A tryptophan on a strand, with hydrophobic side chains and charged loops nearby, marks this site on the mRNA-degrading endonuclease toxin of a MazEF toxin-antitoxin module from Planomonospora.

Target sequence: MTGPAPRFGDVWTIKHSLVLPPEPRLIVSADDFNEEFRVILTARIKDVDLPEDELTEPIRGYGAALLYMIEWLPRTALHELVTAVPADRHDLLGQRLRLAFGP

The starting design was a helical minibinder of 76 residues: SDERYFYARVYRRLHRRFARRVRRRARREGRSPADVAEELLEAGLFERIQARLFELLAENPGISIDEALERAFAET

The predicted pose of the binder on its target:
């Protein structure tokens, strides 16, 4: 059995790769999706001090997740859960993601 | 306008177009779209299309996002 699936709002490191950029990833796919599939949607996190706006999610200790840089990763690329977006921010995060990628 | 909003449009249209490729193949092959998506992603197809798309946008000033997308998808 594999370990627990990543959850929406989690921040995971990735396994060392010559192809994938090394920064951690914010999980933006839904919990049900993450449990069912072997691929996940992620946002890149940059180690920058950017002002918070509708295109960012601040990640304490790591910088900011860029909500316009959403990329698929295989679930097996994830290494270690290191932090998470607080639960009381999940509705706002979801709203911003829908704005960036909604109909 | 803000360059970040341009990139948001690029990514949004890339994801939409990729999803269309997945759904069409799934229908054609009688497979679930999720299984097809996983196969194509593990084969690196999304990454190759993305790389080609950004190359086309960089090399062709004035090309529209939609035209660059169709060229990138046609090559793969």
């Amino acid at each position: 059995m594999t370990g627990p699936a990543p959850r929406f709002g989690d921040v995971w490191t990735i396994k060392h790769s010559l192809v994938l950029p090394p920064e951690p990833r914010l999980i933006v796919s839904a919990d049900d999706f993450n449990e069912e599939f072997r691929v996940i949607l992620t946002a890149r996190i940059k180690d920058v001090d950017l002002p918070e706006d509708e295109l960012t999610e601040p990640i304490r200790g790591y910088g900011a997740a860029l909500l316009y840089m959403i990329e698929w990763l295989p679930r097996t690329a994830l290494h270690e859960l290191v932090t998470a977006v607080p639960a009381d921010r999940h509705d706002l995060l979801g709203q911003r993601l829908r704005l960036a990628f909604g109909p | 306008s803000d360059e970040r909003y341009f990139y948001a449009r690029v990514y949004r249209r890339l994801h939409r177009r990729f999803a269309r490729r997945v759904r069409r193949r799934a229908r054609r092959e009688g497979r679930s779209p999720a299984d097809v998506a996983e196969e194509l992603l593990e084969a690196g197809l999304f990454e190759r299309i993305q790389a080609r798309l950004f190359e086309l946008l960089a090399e062709n000033p004035g090309i529209s996002i939609d035209e660059a997308l169709e060229r990138a998808f046609a090559e793969t």

All structures and effects on binding were computed, not measured. Each round made one replacement in the running best, and only predicted improvements were carried forward.

## Round 1: Glu38 to Trp

The prediction placed Glu38 to Trp, in the binder's second helix, below the running best. Glutamate had formed a salt bridge with target Arg38, hydrogen-bonded to its backbone and rested against target Val39. With tryptophan, the binder could not be placed reliably, perhaps because a bulky neutral ring could not replace those polar interactions.

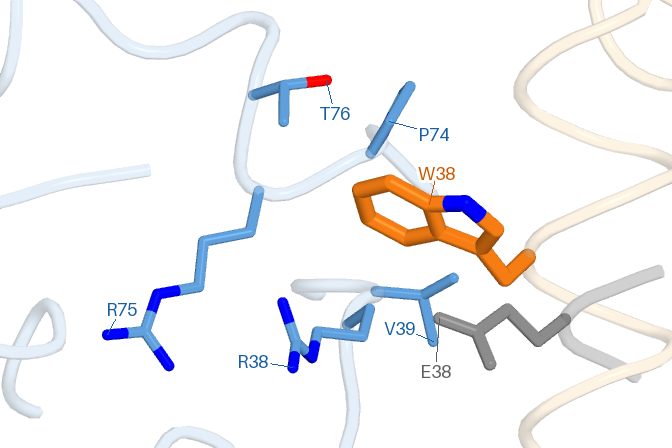
Binder Glu38 to Trp near target Arg38 and Val39, with the old side chain gray, the new one orange and target residues blue. Only one of the repeated predictions is pictured each time, with dashes for its possible hydrogen bonds; some don't hold up in repeat predictions, and the text doesn't count them.

## Round 2: Phe46 to Trp

The binder's third helix received Phe46 to Trp, and predicted binding improved. Phenylalanine had lain against target Trp72, whereas tryptophan reached Glu71 as well. The larger ring probably covered more of this strand, and the variant became the running best.

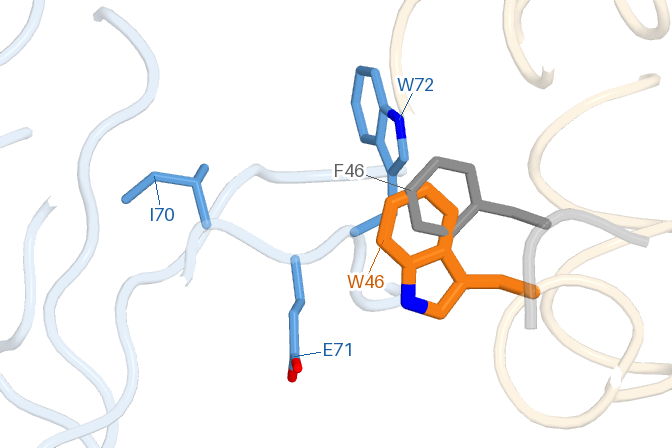
Binder Phe46 to Trp beside target Ile70, Glu71 and Trp72.

## Round 3: Arg4 to Ala

The mutant Arg4 to Ala, in the binder's first helix, was classified as strongly affinity-reducing in the prediction. Arginine had paired its charge with target Asp53 while lying against Leu55 and Tyr68. Alanine offered neither charge nor reach, and the modelled binding arrangement became uncertain.

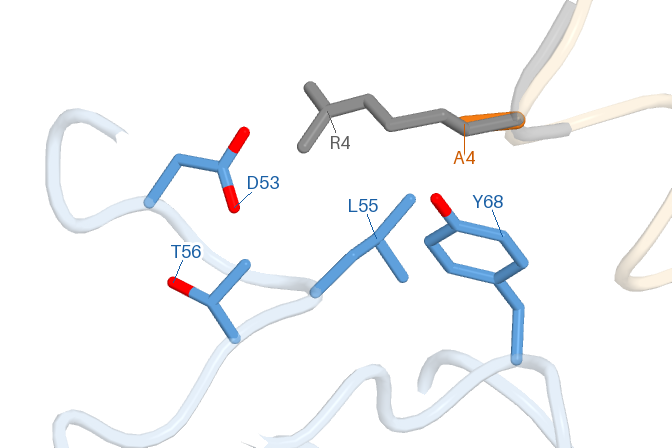
Binder Arg4 to Ala near target Asp53, Leu55 and Tyr68.

## Round 4: Leu41 to Val

The computed annotation for Leu41 to Val, in the binder's second helix, was strongly affinity-enhancing. Valine kept leucine's contacts with target Val39 and Trp72 and added Leu73. Binder Glu42 also settled against target Arg38, while binder His15 stopped packing against target Trp72. The shorter, branched side chain may have let the helix sit more snugly on these strands. Val41 joined Trp46 in the running best.

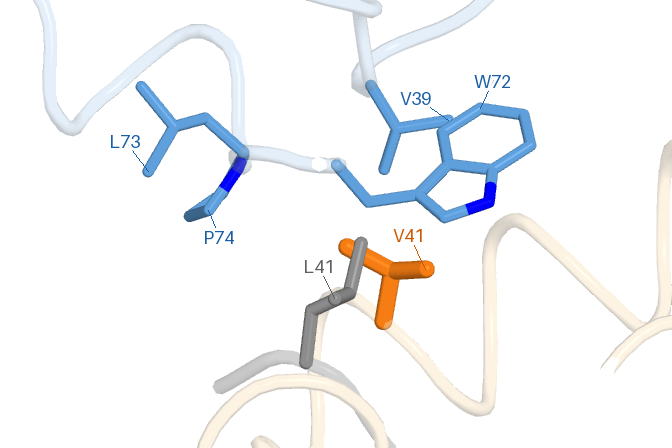
Binder Leu41 to Val among target Val39, Trp72, Leu73 and Pro74.

## Round 5: Arg4 to Trp

Modelling put binder Arg4 to Trp far below the running best. Tryptophan still met target Leu55 and Tyr68, but the salt bridge to Asp53 disappeared, and other contacts along the first helix shifted. Taken with the alanine result, this suggested that the position needed positive charge as well as packing.

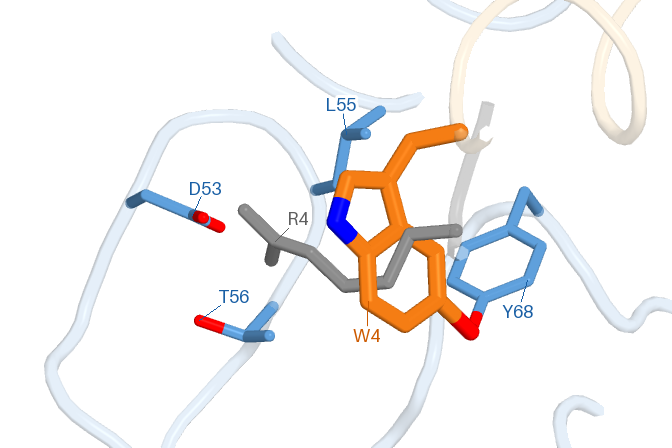
Binder Arg4 to Trp near target Asp53, Leu55 and Tyr68.

## Round 6: Trp46 to Phe

Trp46 to Phe restored the binder's original residue, and predicted binding declined sharply. Both rings touched target Glu71 and Trp72, so the contact partners alone did not explain the drop. Phenylalanine may simply have buried less of the same surface.

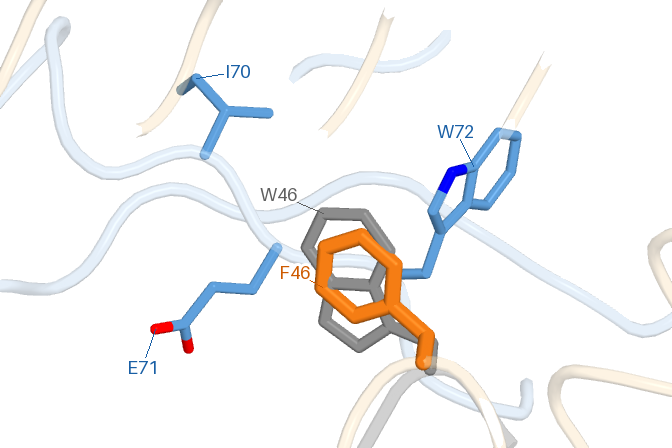
Binder Trp46 to Phe beside target Ile70, Glu71 and Trp72.

## Round 7: Phe18 to Tyr

Phe18 to Tyr, in the binder's first helix, was predicted to be a strongly affinity-reducing mutant. Either ring leaned on target Trp72, and binder Tyr11 gained contact with target Phe101, leaving no obvious cause. One possibility was that the added hydroxyl lost access to water without finding a hydrogen-bond partner.

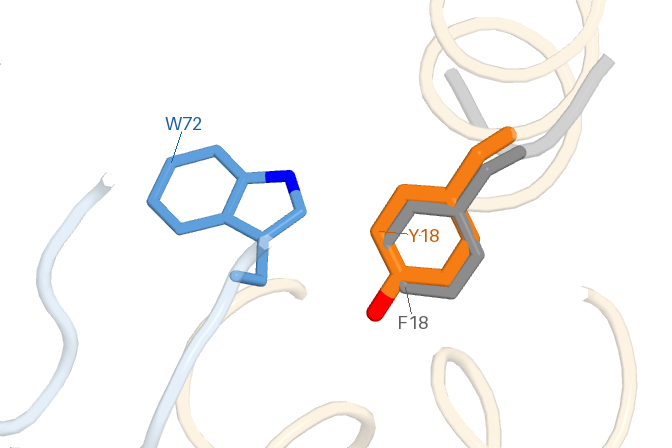
Binder Phe18 to Tyr next to target Trp72.

## Round 8: Glu42 to Asp

For Glu42 to Asp, in the binder's second helix, the computed annotation was affinity-reducing. Aspartate preserved the salt bridge with target Arg38 but no longer packed against it, although binder Tyr11 again picked up target Phe101. Glutamate's extra methylene apparently supplied useful contact beyond the charge pairing.

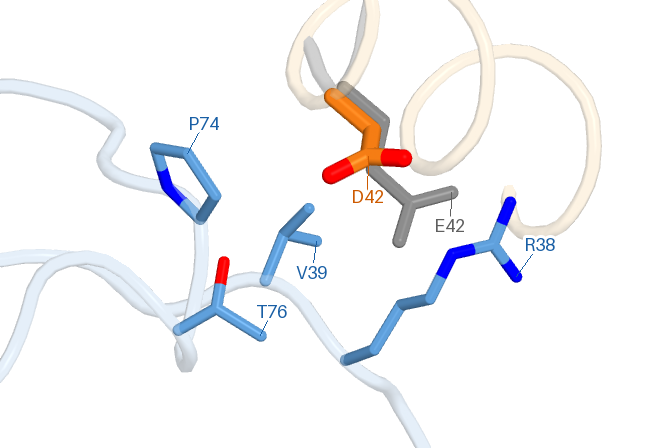
Binder Glu42 to Asp near target Arg38, Val39 and Pro74.

## Round 9: Asp35 to Leu

The prediction placed Asp35 to Leu, in the binder's second helix, about level with the running best. Aspartate had only grazed target Phe37, while leucine rested against it. This added hydrophobic contact on a loop brought no clear benefit, so Asp35 stayed.

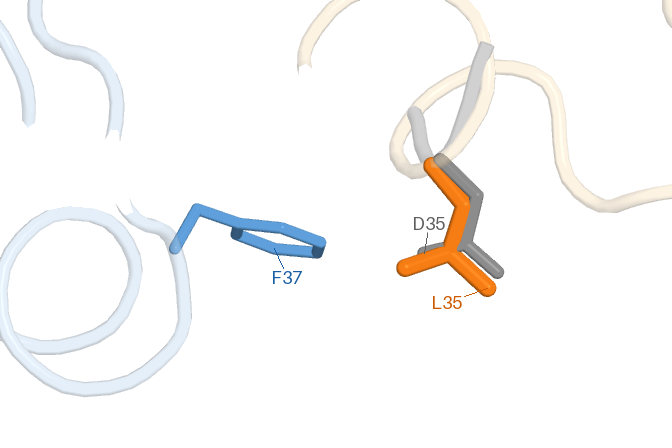
Binder Asp35 to Leu next to target Phe37.

## Round 10: His15 to Gly

The binder's first helix received His15 to Gly, and the outcome was a large decline in predicted binding. Histidine had hydrogen-bonded to the backbone of target Ile70 and nestled against Ile70 and Phe101. Glycine merely brushed target Trp72, and despite new packing elsewhere, binder Tyr11 and Arg12 lost their hydrogen bonds to the target. Removing the side chain probably cost an anchor, and glycine's flexibility may also have loosened the helix.

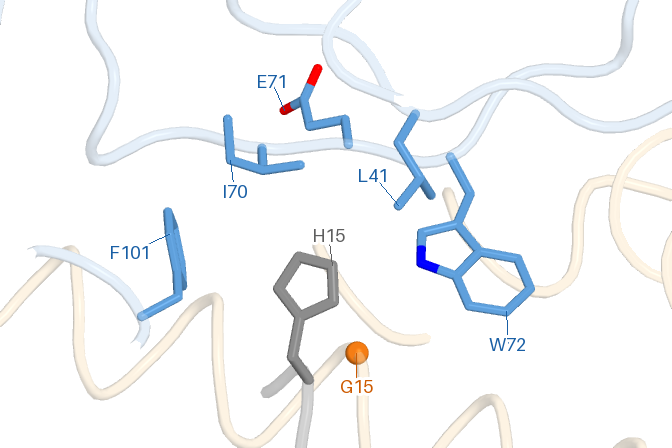
Binder His15 to Gly among target Ile70, Trp72 and Phe101.

## Round 11: Trp46 to Tyr

Modelling classified the binder mutant Trp46 to Tyr as strongly affinity-reducing. Tyrosine retained contact with target Glu71 and Trp72, but binder Arg12 and His15 lost their hydrogen bonds to the target backbone as other polar contacts formed. With phenylalanine also disfavored, the breadth of tryptophan's double ring seemed to matter more than aromatic character alone.

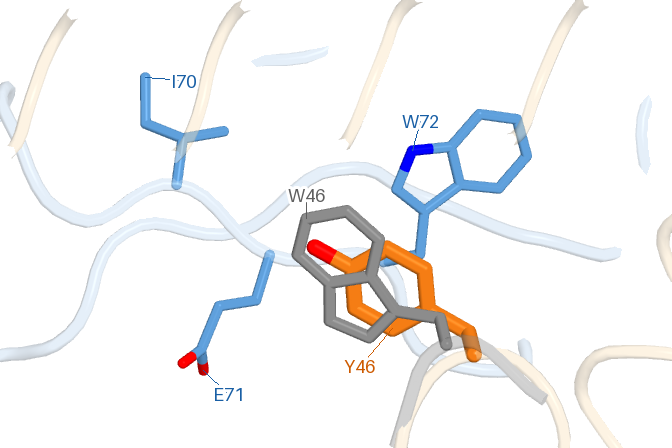
Binder Trp46 to Tyr beside target Ile70, Glu71 and Trp72.

## Round 12: Val41 to Thr

Binder Val41 to Thr was annotated as strongly affinity-reducing in the prediction. Threonine kept valine's target partners, Val39, Trp72 and Leu73, and added Pro74, while binder Tyr11 lost its hold on target Glu71. Since the two side chains are nearly alike in shape, the likely cost was a polar hydroxyl in a hydrophobic patch.

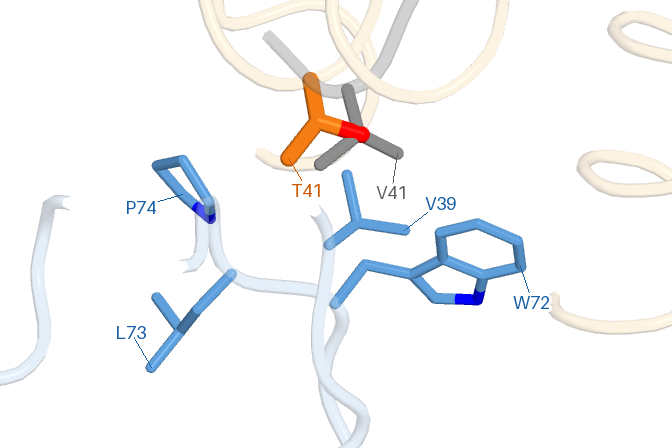
Binder Val41 to Thr among target Val39, Trp72, Leu73 and Pro74.

## Round 13: Asp35 to Gln

Binder Asp35 to Gln was computed to be roughly level with the running best and was not kept. Like aspartate, glutamine made only glancing contact with target Phe37. Acidic, hydrophobic and neutral polar side chains had all fared alike, as might be expected at the rim of an interface.

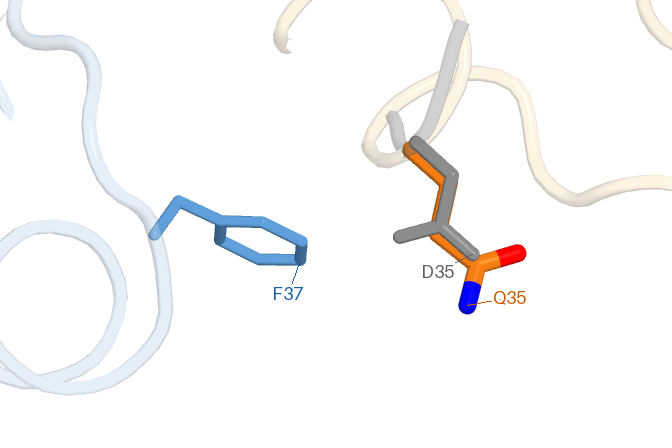
Binder Asp35 to Gln next to target Phe37.

## Round 14: His15 to Asn

The replacement His15 to Asn was made in the binder, with essentially no change in predicted binding. Asparagine preserved the hydrogen bond to the backbone of target Ile70 and the contact with Phe101, and added a hydrogen bond to Trp72. Binder Glu38 meanwhile lost its bond to the target backbone. Unlike glycine, this polar side chain could apparently do histidine's job, but without a gain His15 remained.

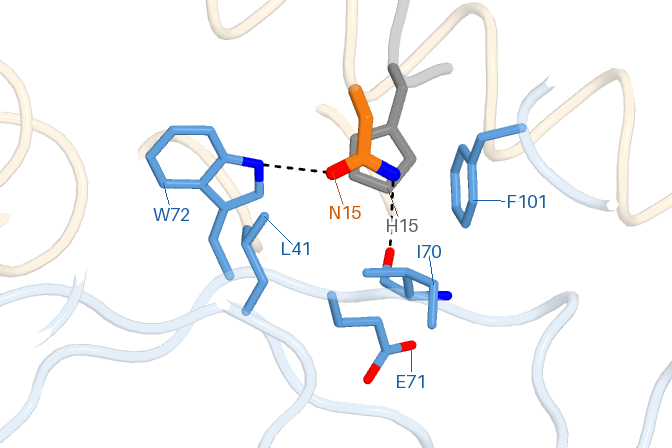
Binder His15 to Asn among target Ile70, Trp72 and Phe101.

## Round 15: Phe18 to Met

The binder mutant Phe18 to Met was predicted to be affinity-reducing. Methionine still touched target Trp72, but contacts shifted elsewhere: binder His15 gained a hydrogen bond to that tryptophan, while binder Glu38 lost its backbone bond to target Arg38 and its contact with Val39. A flexible chain may have supported the target's ring less well than phenylalanine's flat, nonpolar face.

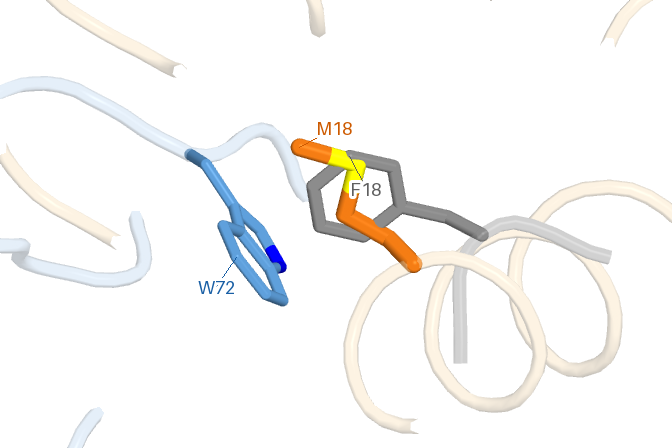
Binder Phe18 to Met next to target Trp72.

## Round 16: Arg12 to Lys

The computed annotation for Arg12 to Lys, in the binder's first helix, was affinity-neutral. Arginine had hydrogen-bonded to the backbone of target Ala100, whereas lysine only skimmed Gly102. A new bond from binder Arg16 to the backbone of target Pro103 may have compensated. The running best kept Arg12.

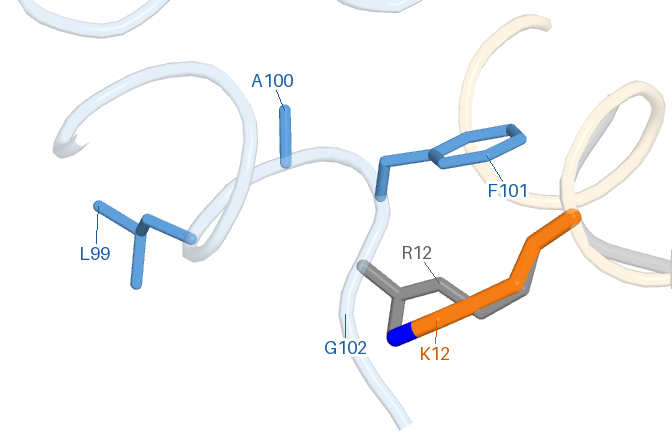
Binder Arg12 to Lys near target Ala100, Phe101 and Gly102.

## Round 17: Val41 to Trp

Modelling placed binder Val41 to Trp far below the running best. Valine had fitted against target Val39, Trp72 and Leu73, but tryptophan yielded no trustworthy arrangement of the complex. It was probably too large for a space where even leucine had fared much worse than valine.

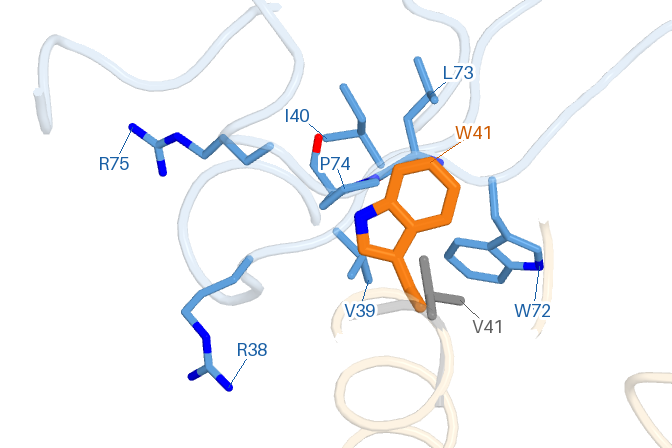
Binder Val41 to Trp, laid onto the earlier design's pose, among target Val39, Trp72, Leu73 and Pro74.

## Round 18: Glu38 to Asp

The binder received Glu38 to Asp, and predicted binding fell steeply. Aspartate kept the salt bridge and backbone hydrogen bond with target Arg38 and added a bond to the backbone of Val39, but lost contact with Phe37. These changes did not readily explain so large a decline, though the shorter side chain may have reached its partners only with strain.

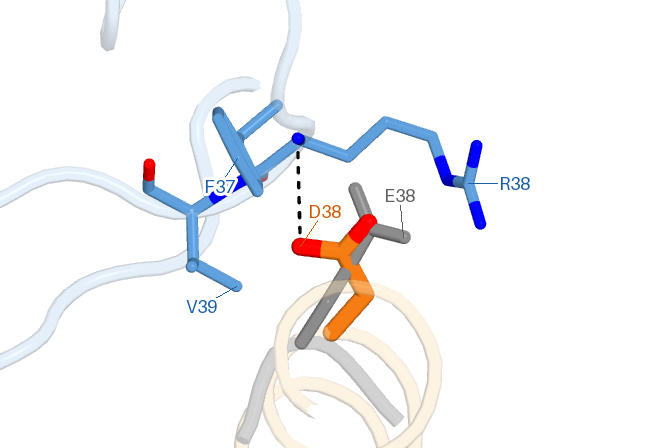
Binder Glu38 to Asp beside target Phe37, Arg38 and Val39.

## The final design and what the target wants

The best design overall carried Phe46 to Trp and Leu41 to Val. It was predicted to bind far better than the starting design, with a confidently modelled interface.

Final sequence: SDERYFYARVYRRLHRRFARRVRRRARREGRSPADVAEELVEAGLWERIQARLFELLAENPGISIDEALERAFAET

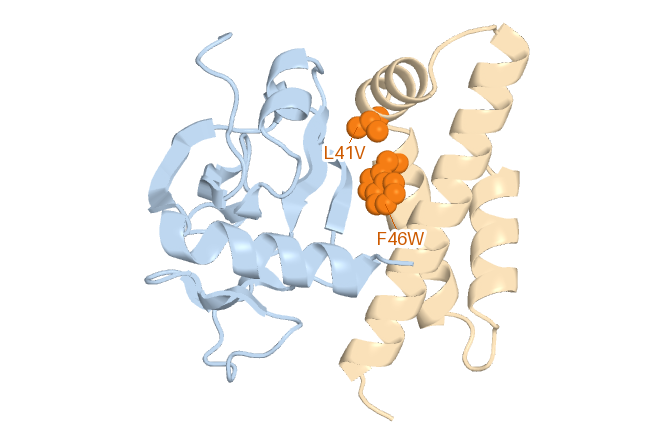
The final complex, with the target pale blue, the binder pale orange and the replaced side chains, Val41 and Trp46, as orange spheres.

The predictions favored a binder that surrounded target Trp72 with well-fitted hydrophobic side chains: a compact valine at position 41, a broad tryptophan at 46 and a phenylalanine at 18. They also favored long charged side chains facing the loops, with binder Arg4 at target Asp53 and binder Glu38 and Glu42 at target Arg38. At binder position 15, either histidine or asparagine supplied a hydrogen bond to the backbone of target Ile70. Binder Tyr7, Tyr11, Ala34 and Gln50 also lined the interface but were never varied, while positions 12 and 35 tolerated the replacements tried.

The changes to avoid, by these predictions, were extra bulk or polarity at binder position 41, smaller rings at 46, tyrosine or methionine at 18, glycine at 15, loss of charge at 4 or 38, and shorter acids at 38 or 42.